# Mutating a nanobody against a hemerythrin-like protein

The target is a hemerythrin-like domain-containing protein from a Deltaproteobacteria bacterium.

Target sequence: MTSFDALESAHRDIVPRLQMLCDAVRDAGEKDQLVFFDEIRVRIEKAHSVDELLEPFMALSTSAFRGFAMNWESIAILDEVLETSSHISEILARGEETVH

Starting nanobody binder, numbered sequentially along the chain: QVQLVESGGGSVQAGGSLRLSCAASGRTSSLYTMAWFRQAPGKERENVAVIYLRTGLLYYAESVKGRFTISRDNAKNTVYLQMNSLKPEDTAVYYCAATGRYSRESPGPDEFDYWGQGTQVTVSS

All the structures and binding changes here are a model's predictions, not laboratory observations.

## CDR2 and CDR3 against the target's helices

Would the starting design, our first baseline, bind better or worse with R54H and P107L? Worse, the model predicts. In the baseline, R54 in CDR2 rests against the target's E83, and P107 in CDR3 lies against the target's W72. The double mutant has no reliable placement on the target, and either mutation could be responsible.

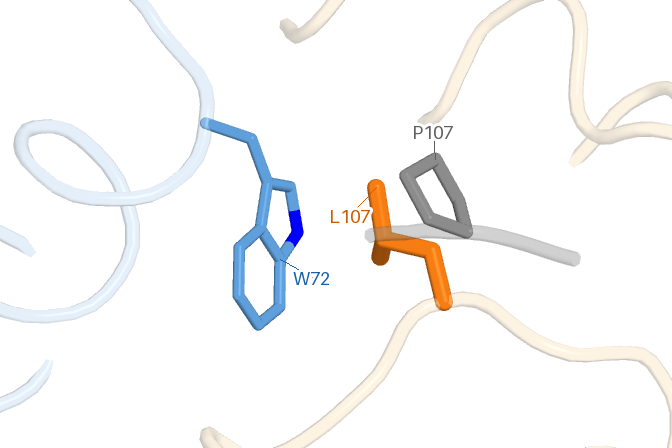
P107L beside the target's W72, with the old side chain in gray, the new one in orange and target residues in blue. Each close-up shows one of several predicted models, with close polar atoms joined by dashes; the text follows the consensus of the predictions, so the two can differ.

What is the predicted effect of T55E on binding? Decline, and a steep one. T55 hydrogen-bonds to the target's D79 and touches its L82 and E83. With glutamate there, the model cannot settle on a complex. Swapping a small hydrogen-bond donor for a longer, negative side chain probably sets up repulsion with both acids.

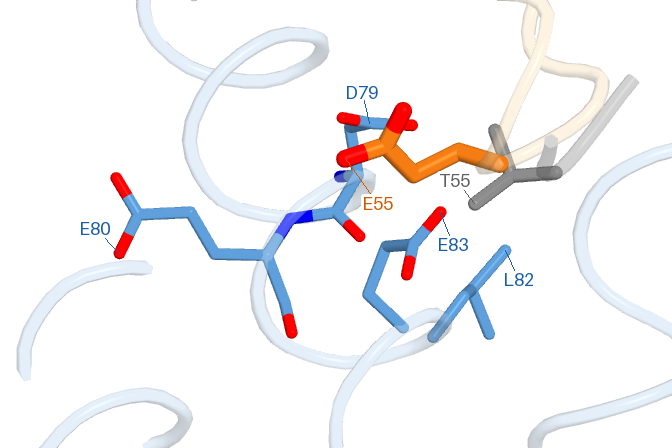
T55E laid onto the earlier design's pose, with the target's D79, E80, L82 and E83.

Is R54I an improvement? No, it is a large predicted regression. Arginine's contact with the target's E83 gives way to an uncertain binding mode. A long, positive side chain plausibly suits this acidic stretch better than a branched hydrocarbon does.

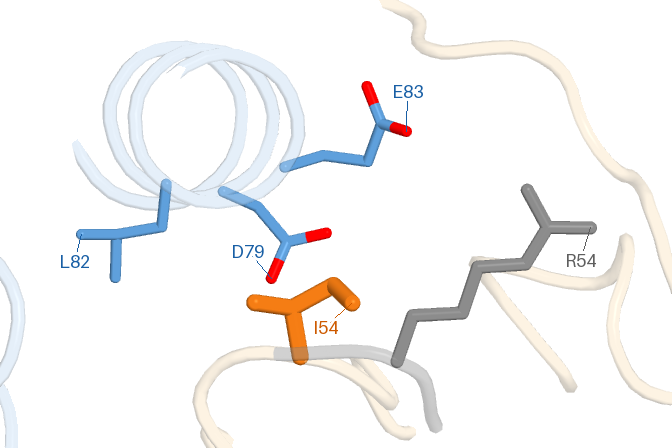
R54I near the target's D79, L82 and E83.

Would Y59W be worth keeping? Not especially, as computed binding barely changes. Tyrosine at this CDR2 position lies against the target's N71, W72 and I75. Tryptophan keeps the last two and loses N71, suggesting that either ring can cover this hydrophobic patch.

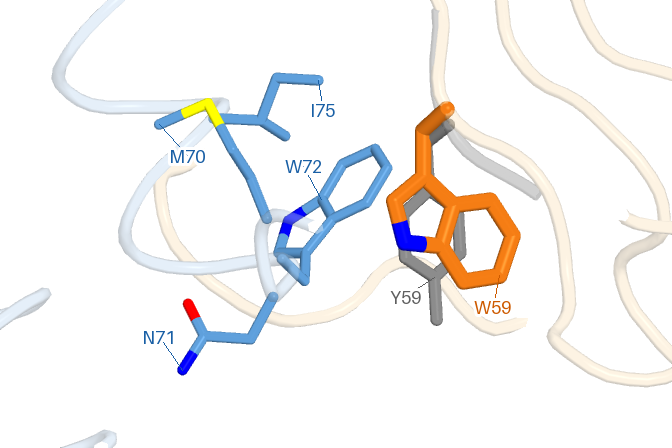
Y59W with the target's M70, N71, W72 and I75.

Could E105M boost affinity? No, it is expected to reduce it. E105 in CDR3 makes a backbone hydrogen bond to the target's W72, while the methionine variant cannot be placed with confidence. A backbone bond needs no particular side chain, so this contact alone does not explain the loss.

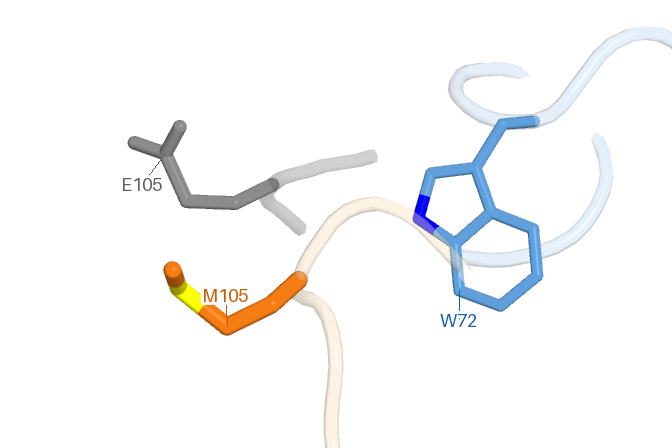
E105M near the target's W72.

Suppose someone claims that L57Y with S106A beats the baseline. Should we agree? No, predicted binding is far worse. L57 in CDR2 nestles among the target's A64, I75, L78, D79 and L82, and S106 in CDR3 touches the target's W72. The variant yields no trustworthy complex. Tyrosine may crowd the leucine's mostly hydrophobic site, but the two mutations cannot be judged separately.

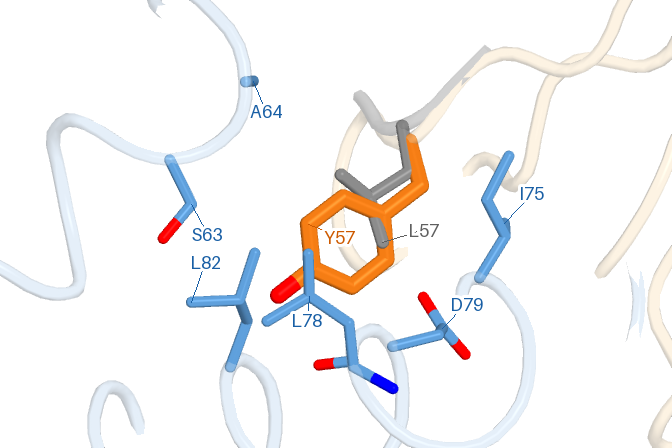
L57Y laid onto the earlier design's pose, among the target's S63, A64, I75, L78, D79 and L82.

## Around the target's D79 and E80

Would the nanobody hold the target more or less tightly after Y102V? More tightly, according to the model, and this variant becomes the baseline. Y102 in CDR3 leans on the target's E80 and hydrogen-bonds to it, whereas valine makes no consistent target contact. Losing those contacts does not explain a gain, though a smaller side chain may let the loop settle more comfortably.

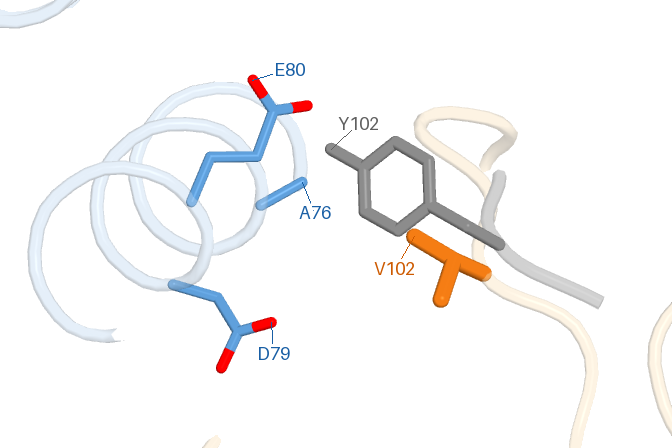
Y102V with the target's A76, D79 and E80.

What verdict sums up the predicted effect of Y32H? Improvement, so it joins Y102V in the baseline. Y32 in CDR1 hydrogen-bonded to the target's D79 in the starting design, but has no stable contact once V102 is present. Histidine restores that bond, perhaps because its shorter side chain places a donor better. The binder's R104 also picks up the target's M20, while its T55 loses touch with the target's E83.

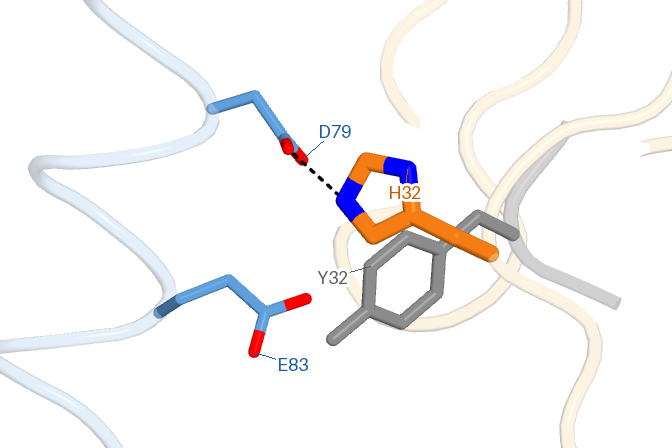
Y32H near the target's D79 and E83.

Do Y52K and L57F together improve on that? No, the model predicts a major setback. Y52 in CDR2 sits against the target's I75 and D79, and L57 still occupies its hydrophobic site. After the swaps, no convincing binding mode emerges. Lysine may cover I75 poorly, or phenylalanine may be too bulky, and this trial cannot tell us which.

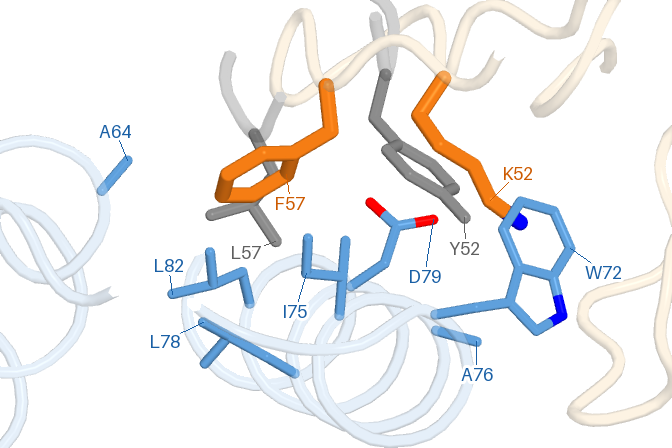
L57F and Y52K with the target's A64, W72, I75, A76, L78, D79 and L82.

## The target's W72 and the neighboring helix

Is S106N worth adopting? No, computed binding falls sharply. Serine sits against the target's W72, but asparagine only grazes it, and the binder's R104 loses the target's M20. The larger amide may push CDR3 out of position, weakening contacts beyond its own.

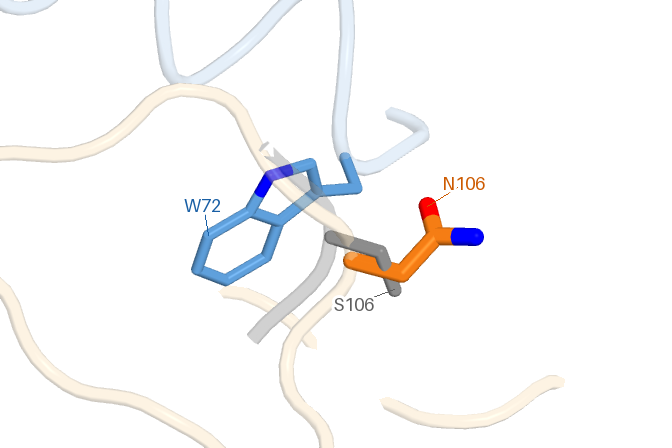
S106N beside the target's W72.

Could T55S strengthen binding? No, it is expected to stay level, and the baseline keeps threonine. Serine retains the hydrogen bond to the target's D79 and the contact with its L82, giving up only some packing against D79. Taken with T55E, this suggests that a small hydroxyl side chain matters and the methyl group is optional.

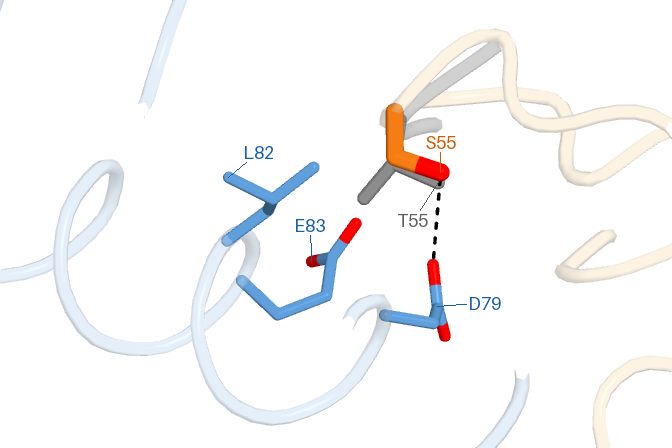
T55S with the target's D79, L82 and E83.

Is it fair to claim that R104K makes a better binder? No, the prediction is much worse. R104 in CDR3 forms a salt bridge with the target's E80 and lies against its M20 and A76, despite the like charge of the target's R17 nearby. Lysine keeps the salt bridge, avoids R17 and makes a backbone hydrogen bond to the target's W72, but loses M20 and A76. Charge alone seems insufficient, and arginine's reach and broad, flat tip probably supply useful packing.

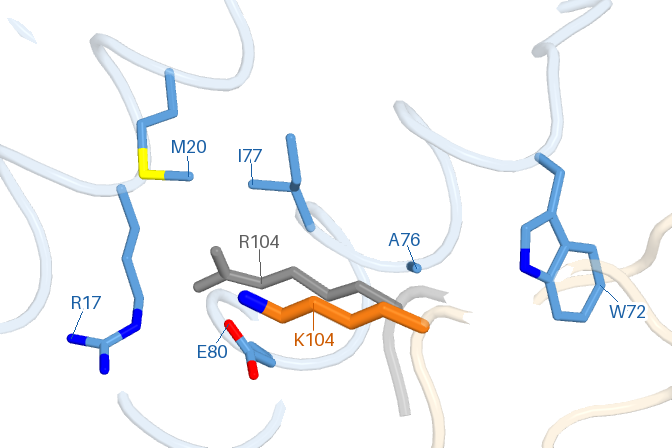
R104K among the target's R17, M20, W72, A76, I77 and E80.

Would Y52F with G100R bind better or worse? Far better, the model predicts, and both enter the baseline. F52 keeps tyrosine's contacts with the target's I75 and D79 and adds its W72. In CDR3, position 100 has no lasting target contact as either glycine or arginine. Elsewhere in that loop, V102 now touches the target's W72, S103 makes a backbone hydrogen bond to it, and R104 reaches the target's I77.

Removing the hydroxyl may help the ring fit a hydrophobic surface, while R100 may reshape the loop or complement the target's acids from a distance. Neither is tested alone, so the credit belongs to the pair.

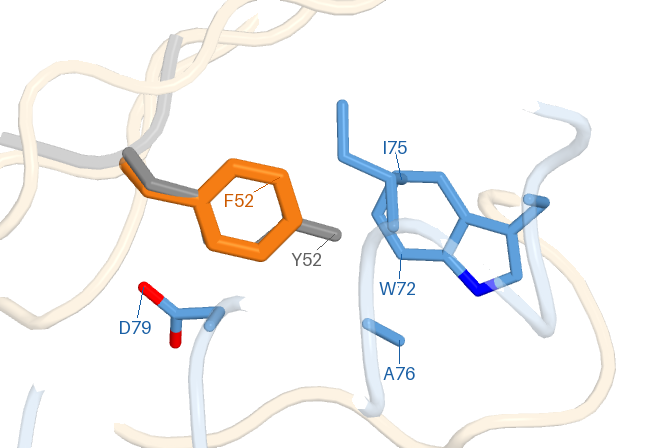
Y52F with the target's W72, I75, A76 and D79.

## Beside the target's I75 and W72

What effect is predicted for L58N? None. Leucine and asparagine at this CDR2 position both merely brush the target's I75, which may be why polarity matters so little. The binder's R104 loses the target's A76 without an evident cost.

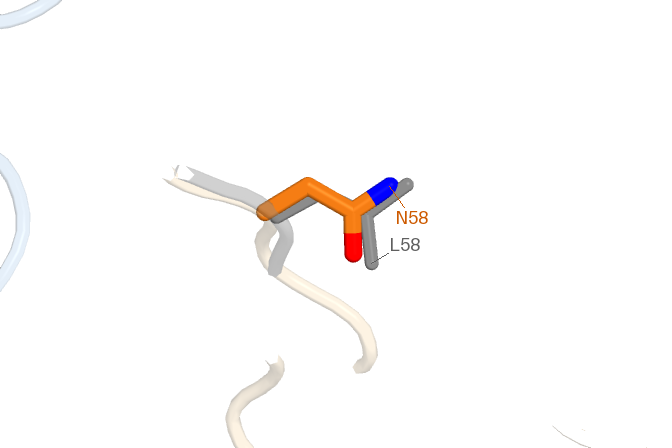
L58N, with no target residue close enough to be drawn.

Is P107D a step forward? No, modelled binding is neither better nor worse, so proline stays. Aspartate touches the target's W72, as proline does. The binder's S106 gains a backbone hydrogen bond to that tryptophan and its T55 regains the target's E83, while R104 loses the target's A76. Proline's rigid ring appears dispensable here.

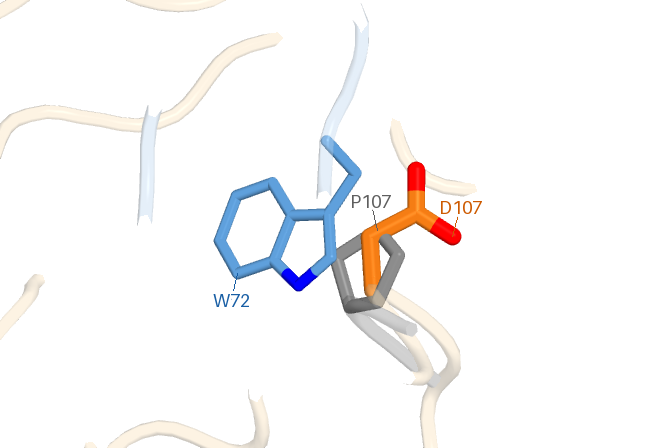
P107D beside the target's W72.

Would L58I be worth keeping? Not really, since predicted binding hardly moves. Isoleucine skims the target's I75 just as leucine does, and the binder's T55 recovers contact with the target's E83. All three side chains seen at position 58 fare alike, as one might expect at the edge of an interface.

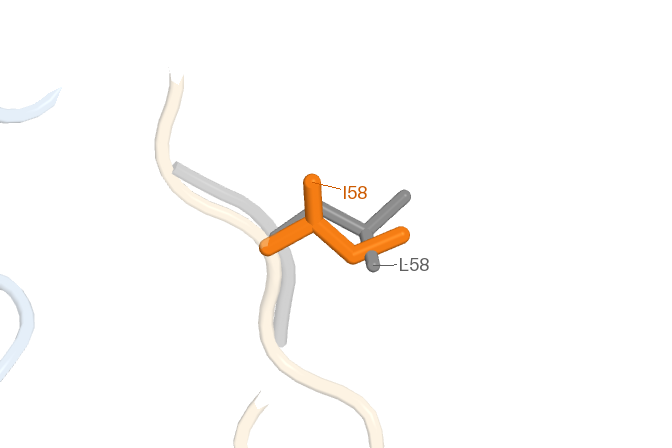
L58I, with no target residue near enough to show.

## The whole interface

The best design carries Y32H, Y52F, G100R and Y102V. It has a confidently modelled interface and is predicted to bind far better than the starting nanobody.

Final sequence: QVQLVESGGGSVQAGGSLRLSCAASGRTSSLHTMAWFRQAPGKERENVAVIFLRTGLLYYAESVKGRFTISRDNAKNTVYLQMNSLKPEDTAVYYCAATRRVSRESPGPDEFDYWGQGTQVTVSS

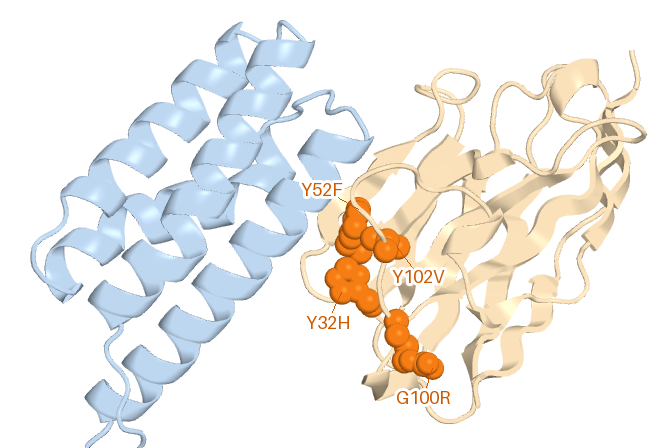
The final complex, with the target in pale blue, the binder in pale orange and the side chains that differ from the start as orange spheres.

The predictions favor a binder that covers the target's hydrophobic W72 and I75. The binder's F52 and Y59 bring aromatic rings to both, although tryptophan also serves at 59. Its V50, V102 and P107 gather around that same target tryptophan, and S103 adds a backbone hydrogen bond. Nearby, L57 fills the site lined by the target's A64, I75, L78 and L82.

The target's acids appear to want hydrogen-bond donors and positive charge. On the binder, that means histidine at 32 and threonine or serine at 55 for D79, arginine at 54 beside E83, and arginine at 104 to pair with E80 while resting on M20, A76 and I77. Valine is favored over tyrosine at 102, and R100 is supported only together with F52.

The model argues against an acid at binder position 55, isoleucine at 54, lysine at 104, methionine at 105 and asparagine at 106. Aromatic rings at 57 also look risky, though both came with a second mutation. Position 58, and aspartate at 107, offer room to vary with little predicted gain or loss.